# Designing a minibinder against an Actinomadura PASTA domain-containing protein

The target is a PASTA domain-containing protein from Actinomadura, possibly a single domain of it.

Target sequence: MSGDGLMRTEHPEVAAEKVAACARDIADALNGYGVLGKAPEDVSPQPCDEVEVANPVSGEPAEAASRPWFVDYSPYVMMYIDYADLKTPDDVRPALAQVGARLADMGWTPRTASVDANELVIEAPGGGYGAVIGGIVLGDGQPRVTVIVSSPCLRHPGETAQET

Starting binder sequence: MFARLRFIVYLKVAFDELEKKYEGGSRFEIIYARSEDGNYHFEVKLINEKNKKIYDLEITLNFDKEKGLKELDEIREELAKLLKQ

Predicted starting complex, target first:
Amino acid sequence: MSGDGLMRTEHPEVAAEKVAACARDIADALNGYGVLGKAPEDVSPQPCDEVEVANPVSGEPAEAASRPWFVDYSPYVMMYIDYADLKTPDDVRPALAQVGARLADMGWTPRTASVDANELVIEAPGGGYGAVIGGIVLGDGQPRVTVIVSSPCLRHPGETAQET
Amino acid sequence: MFARLRFIVYLKVAFDELEKKYEGGSRFEIIYARSEDGNYHFEVKLINEKNKKIYDLEITLNFDKEKGLKELDEIREELAKLLKQ
Repeated sequence: MSGDGLMRTEHPEVAAEKVAACARDIADALNGYGVLGKAPEDVSPQPCDEVEVANPVSGEPAEAASRPWFVDYSPYVMMYIDYADLKTPDDVRPALAQVGARLADMGWTPRTASVDANELVIEAPGGGYGAVIGGIVLGDGQPRVTVIVSSPCLRHPGETAQET
Repeated sequence: MFARLRFIVYLKVAFDELEKKYEGGSRFEIIYARSEDGNYHFEVKLINEKNKKIYDLEITLNFDKEKGLKELDEIREELAKLLKQ
């Protein structure tokens, strides 16, 4: 976890492309067990953490030209969040094992701090981007694999120093 | 960070299920999420686009995965009552 003073600056379009690439790797790794319903490029930005006031962004009028998301604040995090239905509860652990193995073959690095048998925390190659992939069965009895891809907390290049 | 995100996707699963079950044009939006004293606090809007009603909801889920999932199941039953209105 980098401090705010060491936060990298990256344009939201670049972060969106990197998140989408991560989501594609996961969708490919999950093949055979389930299908993610959202397209990999269907990403969602939000402000970092629970910051009450994000800094405004100026001088970027065309940023949201043809996308359903828009970032006029800084800092931000770019995410992909979805899930896939599995056929049977017994598929949860094999699906997570397959995803972990296939992502490792693609250069992702598992985080050793996770001890939850139904959860995989893993970092994408290049550092900073990562995912949490988990298994869940809610009260409806439907087994699912959940997928969360996240950028690090990023500074918008158009950020203005409005207050200090 | 990852712990809060896991419950966001769990809520998405539950909300998608409820939205499909009740075809009245209602949808859920998570507005804000924060962590405090061993719980996640989510501010959520339930929007009925058919009659334009908006319900502001506060959902609290325990950090402990097992307890939080049990609380989510209970909340799913309560939300179903709102969707019948």

All structures and binding changes here are computational predictions, unconfirmed by measurement.

## Step 1: L5I

Looking at L5I, the predicted binding verdict is neutral. In the binder's first helix, Leu5 rests against target Met79 and Ile148, while isoleucine keeps only Met79. The hydrophobic patch apparently tolerates either shape. The starting design remains the parent sequence.

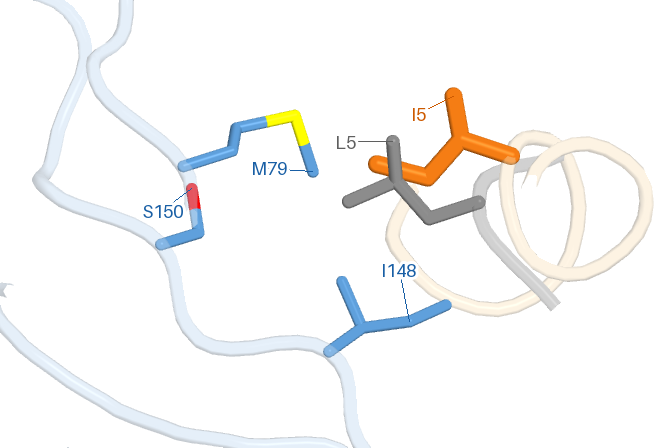
L5I beside target Met79, Ile148 and Ser150, with the old side chain gray, the new one orange and target residues blue. Only one of the repeated predictions is pictured each time, with dashes for its possible hydrogen bonds; only those that persist from model to model count as bonds in the text.

## Step 2: V9G

The binder bearing V9G is predicted to stick better than the parent sequence. Val9, one helical turn along, packs against target Ile81, Thr146 and Ile148, whereas glycine only grazes the last two. However, binder Ile8 now reaches target Met79 and Ile81, and binder Ser35 hydrogen-bonds to target Asp49. Removing the side chain may let the helix settle better against the target's strands. V9G is carried forward.

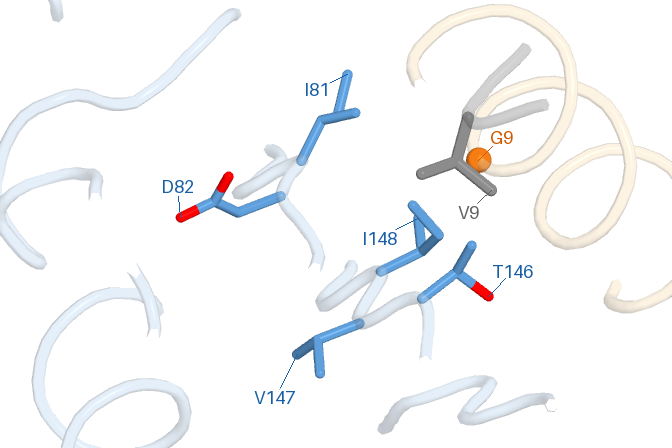
V9G with target Ile81, Thr146 and Ile148.

## Step 3: F2I

F2I versus the parent sequence is a predicted tie. Near the binder's N-terminus, Phe2 covers target Val121 and Val132. Isoleucine keeps only Val121, and binder Ser35 loses its new hydrogen bond. Neither the ring nor that bond seems essential. The substitution is dropped.

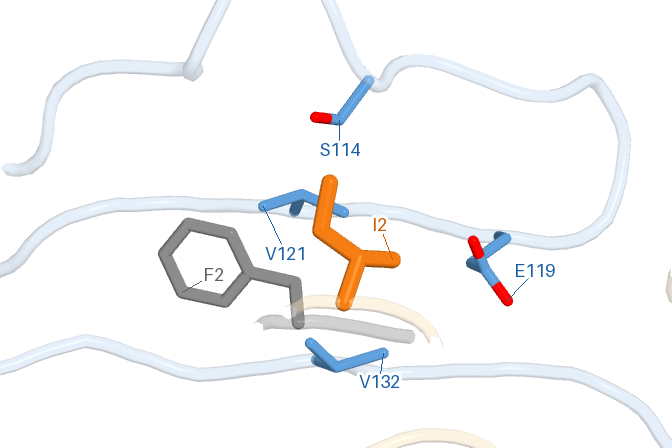
F2I with target Val121 and Val132.

## Step 4: R76M

Variant R76M shows no change in computed affinity. In the binder's second helix, arginine and methionine both lie against target Leu138, which suggests that the greasy stretch of the side chain suffices. Binder Leu72 also reaches Leu138, and binder Glu17 pairs with target Arg144, without evident benefit. Arg76 stays.

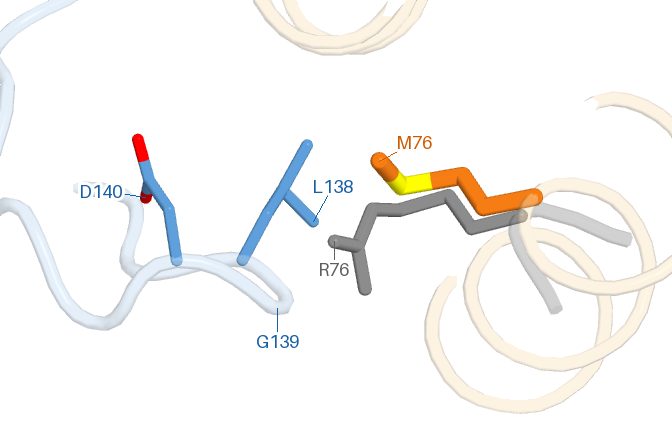
R76M with target Leu138, Gly139 and Asp140.

## Step 5: F2Y, L5M, E17T

For F2Y, L5M and E17T together, the predicted verdict is neutral. Binder Tyr2 keeps the ring's contacts and adds a hydrogen bond to target Glu123. Met5 extends the current leucine's reach from target Val132, Ile148 and Ser150 to Ala131 and Val149. Thr17 removes a negative charge near target Asp140 but gives up a hydrogen bond to its backbone. Binder Lys65 also loses its salt bridge to target Asp116. Gains and losses may cancel, and none of the three is kept.

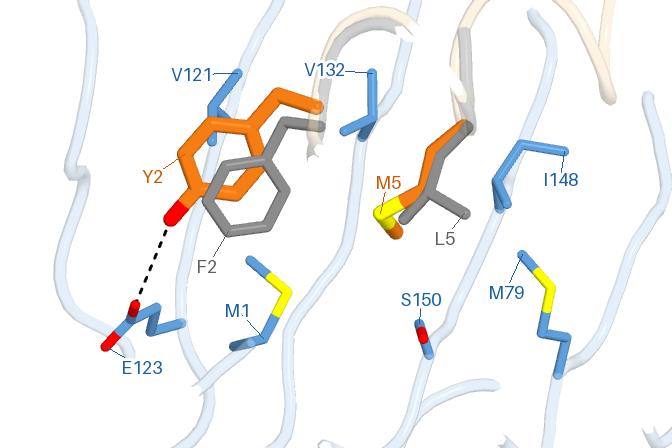
L5M and F2Y with target Val121, Glu123, Val132, Ile148 and Ser150.

## Step 6: V13F, E17D, L69K

The binder bearing V13F, E17D and L69K is predicted to stick far worse than the parent sequence. It has no reliably modelled placement, so its contacts cannot be read. Binder Val13 normally nestles among target Tyr83, Leu138 and Arg144, where phenylalanine may be too large. Asp17 retains the acid that sat near target Asp140, and Lys69 puts a charge where leucine brushed target Ile136. The cause is unresolved, and all three are discarded.

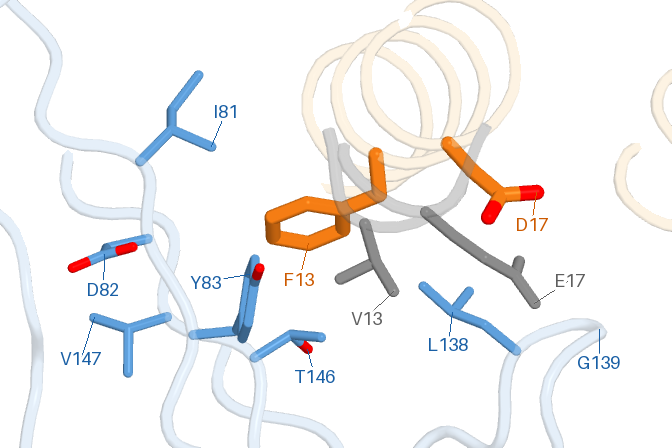
V13F and E17D with target Ile81, Tyr83, Leu138 and Thr146.

## Step 7: A14I

A14I against the parent sequence is a tie in predicted binding. Isoleucine in the binder's first helix leans on target Leu138, which alanine hardly reaches. Binder Arg76 meanwhile moves from Leu138 to target Gly139, so one contact may simply replace another. The parent sequence stands.

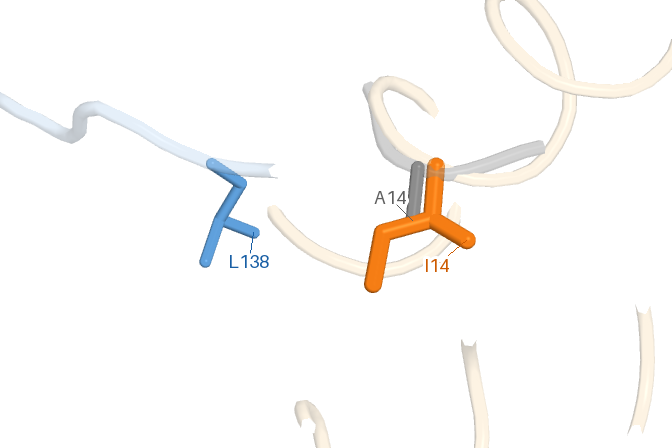
A14I with target Leu138.

## Step 8: K65Y

Variant K65Y shows a loss in computed affinity. Lys65, in the binder's second helix, forms a salt bridge with target Asp116, while tyrosine only skims Asp116 and Gly135. A bulky, uncharged ring may suit this acidic edge poorly. The broken bridge is probably not the whole explanation, since step 5 loses it with no net penalty. Lys65 is retained.

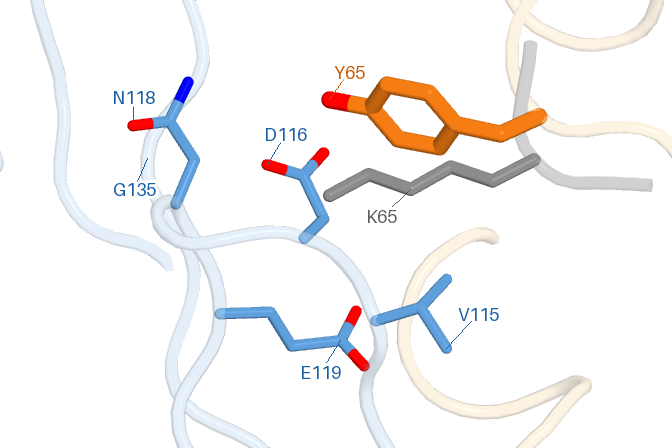
K65Y with target Asp116, Glu119 and Gly135.

## Step 9: V13I, A14V, E17I

Looking at V13I, A14V and E17I, the predicted verdict is favorable. Binder position 13 trades target Leu138 and Arg144 for Ile81, Asp82 and Thr146, keeping Tyr83. Val14, like alanine, scarcely meets Leu138. Ile17 replaces the acid beside target Asp140 and packs against Tyr83 and Arg144.

The binder also shifts. Its Phe2 leaves target Val121 and gains Gly130 and Ser150, while its Leu5 exchanges Val132 and Ile148 for Val77. Better hydrophobic coverage and less charge repulsion plausibly contribute, though no substitution is isolated. All three enter the parent sequence.

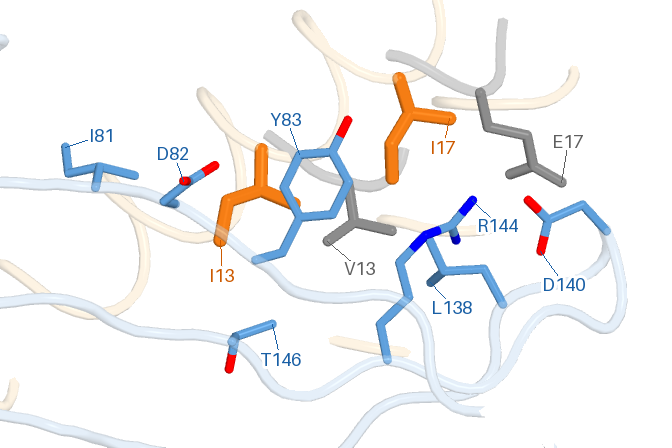
V13I and E17I with target Ile81, Tyr83, Asp140 and Arg144.

## Step 10: Y10L, D37G, D73Q

The binder bearing Y10L, D37G and D73Q is expected to stick about as well as the parent sequence. Binder Leu10 covers target Thr146 and Ile148 as tyrosine does, and loop position 37 has no lasting contact either way. Gln73 hydrogen-bonds to the backbone of target Val137, replacing aspartate's hold on Leu138 and the Gly139 backbone. Binder Val14 picks up Leu138. These look like even trades, and the set is not adopted.

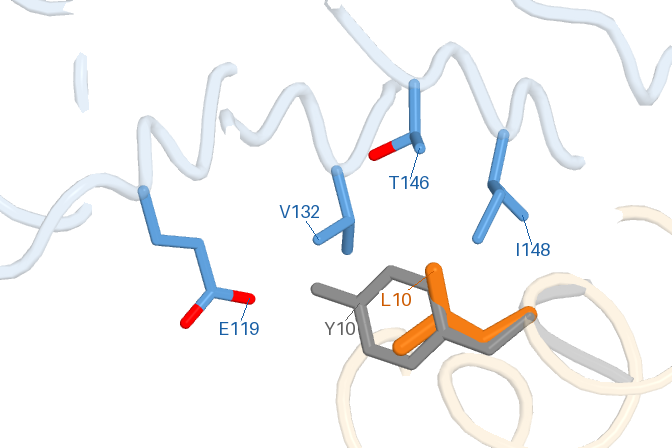
Y10L with target Thr146 and Ile148.

## Step 11: F2P, L61I, K65P

F2P, L61I and K65P versus the parent sequence give a predicted tie. Binder Pro2 abandons target Gly130, Val132 and Ser150, but binder Met1 moves onto Ala131, Val132 and Ile148. Strand position 61 stays off the interface. Pro65 forfeits lysine's current salt bridge to target Glu119 and its hydrogen bond to the Ala117 backbone. Met1 may offset these losses. The parent sequence is unchanged.

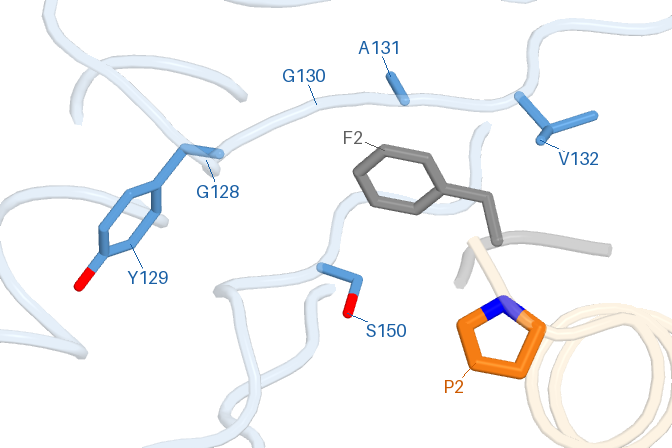
F2P with target Gly130, Val132 and Ser150.

## Step 12: F2P, Y10L, F42Y

The variant combining F2P, Y10L and F42Y shows a gain in computed affinity. With Pro2, binder Met1 again settles on target Ala131, Val132 and Ile148, this time with Lys65 intact. Leu10 preserves the packing on target Thr146 and Ile148, while strand position 42 makes no stable contact before or after. Binder Asp16 loses its packing and hydrogen bond with target Tyr83. F2P and Y10L each appear in an earlier tie, and the contacts do not fully explain this gain. All three are carried forward.

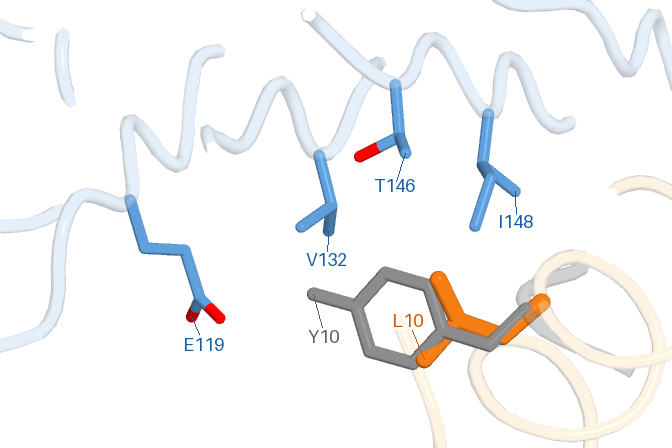
Y10L with target Glu119, Val132, Thr146 and Ile148.

## Step 13: K21R, R76D, A80T

For K21R, R76D and A80T, the predicted verdict is unfavorable. Unlike lysine, binder Arg21 forms a salt bridge with target Asp140, but it also approaches the positive Arg144. Asp76 keeps target Leu138 and hydrogen-bonds to the Gly139 backbone, while binder Asp73 loses both contacts. Position 80 remains uninvolved. Repulsion at Arg144 or another acid near this acidic loop could outweigh the new bridge. The set is dropped.

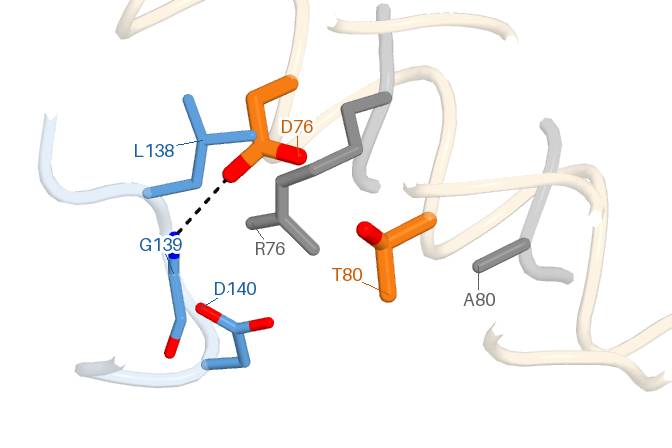
R76D and A80T with target Leu138, Gly139 and Asp140.

## Step 14: I8E, G9A, R34K

The binder bearing I8E, G9A and R34K is predicted to stick worse than the parent sequence. Binder Glu8 largely loses isoleucine's packing on target Gln46, Ala9 presses on target Ile81 and Ile148, and position 34 still only grazes target Glu50. Binder Met1, Arg4 and Leu5 lose contacts with target Ala131, Pro47 and Val77, respectively. The added methyl may unseat the helix, though the new acid could also be responsible. None is kept.

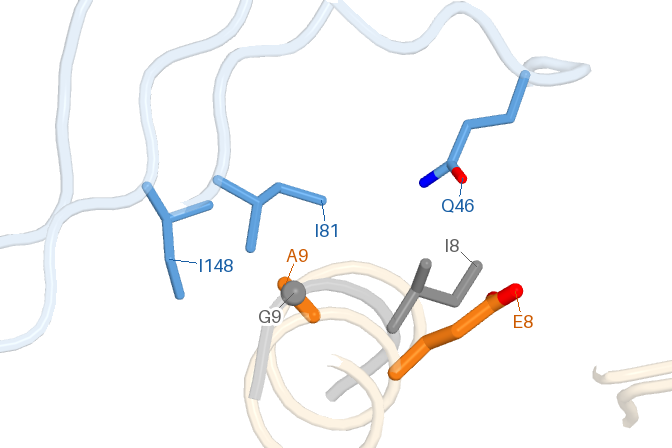
G9A and I8E with target Gln46, Ile81 and Ile148.

## Step 15: G9A, K21R, D73Q

G9A, K21R and D73Q versus the parent sequence give a large predicted advantage to the parent sequence. Binder Ala9 again meets target Ile81 and Ile148, while binder Met1 loses target Ala131 and binder Lys12 loses Ile81. Arg21 barely reaches target Asp140, and Gln73 gives up target Leu138 and Gly139 for a glancing contact with Val137. Crowding at position 9 would fit steps 2 and 14 too, but alanine is never tested alone. All three are discarded.

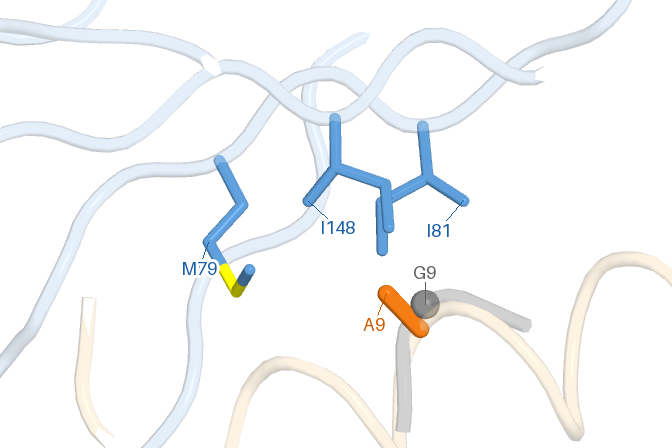
G9A with target Met79, Ile81 and Ile148.

## Step 16: D16L, K65I, D73W

The variant with D16L, K65I and D73W shows a loss in computed affinity. Binder Leu16 removes a like charge near target Asp82 and packs against Lys38 and Tyr83. However, Ile65 loses the salt bridge to target Glu119. Trp73 spreads over target Leu138, Gly139 and Asp140 without aspartate's hydrogen bond, and binder Arg76 loses its grip on that loop. The added packing apparently fails to repay these losses, and the parent sequence stands.

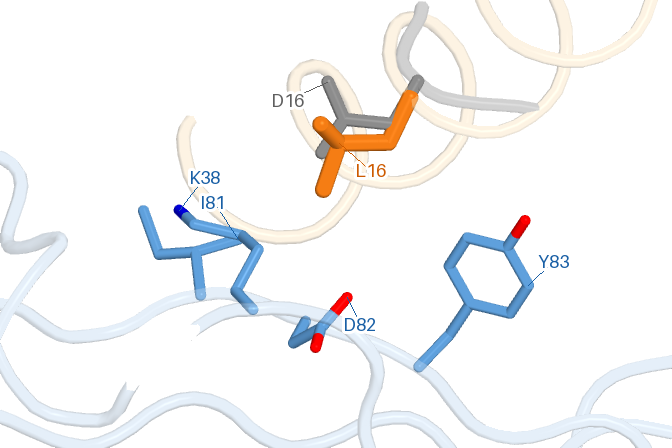
D16L with target Lys38, Asp82 and Tyr83.

## The final design

The best design comes from step 12 and carries F2P, V9G, Y10L, V13I, A14V, E17I and F42Y. It is predicted to bind far better than the start, with a confidently modelled interface.

Final binder sequence: MPARLRFIGLLKIVFDILEKKYEGGSRFEIIYARSEDGNYHYEVKLINEKNKKIYDLEITLNFDKEKGLKELDEIREELAKLLKQ

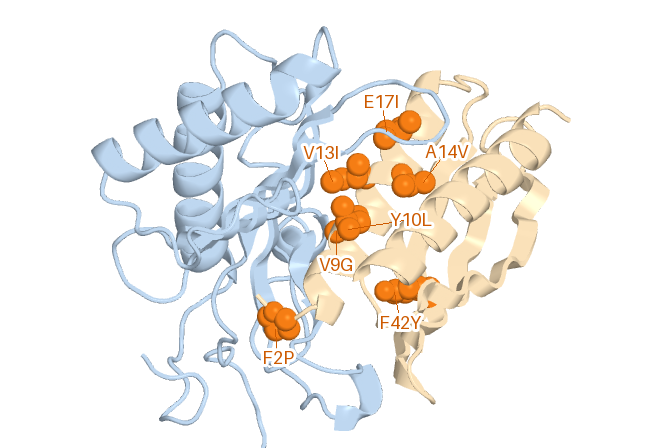
The final complex, with the target pale blue, the binder pale orange and side chains that differ from the start as orange spheres.

## What this target wants from a binder

The predictions favor a largely hydrophobic helix laid across the target's strands. Binder Met1 covers target Val132 and Ile148, Leu5 covers Val77 and Met79, and Leu10 covers Thr146 and Ile148. Binder Ile13 and Ile17 flank target Tyr83. Glycine is preferred at binder position 9, the only gain traced to a single substitution, while positions 2 and 5 tolerate several shapes.

Around this core, the predictions favor positive binder residues, Arg6 and Lys65, facing target Glu119. Binder Arg4 bonds to the backbone of target Pro47 and Cys48, and binder Asp73 and Arg76 hold target Leu138 and Gly139.

They argue against tyrosine at binder position 65. Less certainly, because these come in combinations, they disfavor alanine at 9, a large ring at 13 or 73, arginine at 21, and acids at 8, 17 or 76. Extra contacts alone are a poor guide: the hydrogen bond from binder Asp16 to target Tyr83 returns in steps 13 to 15, yet each of those variants is predicted to bind more weakly.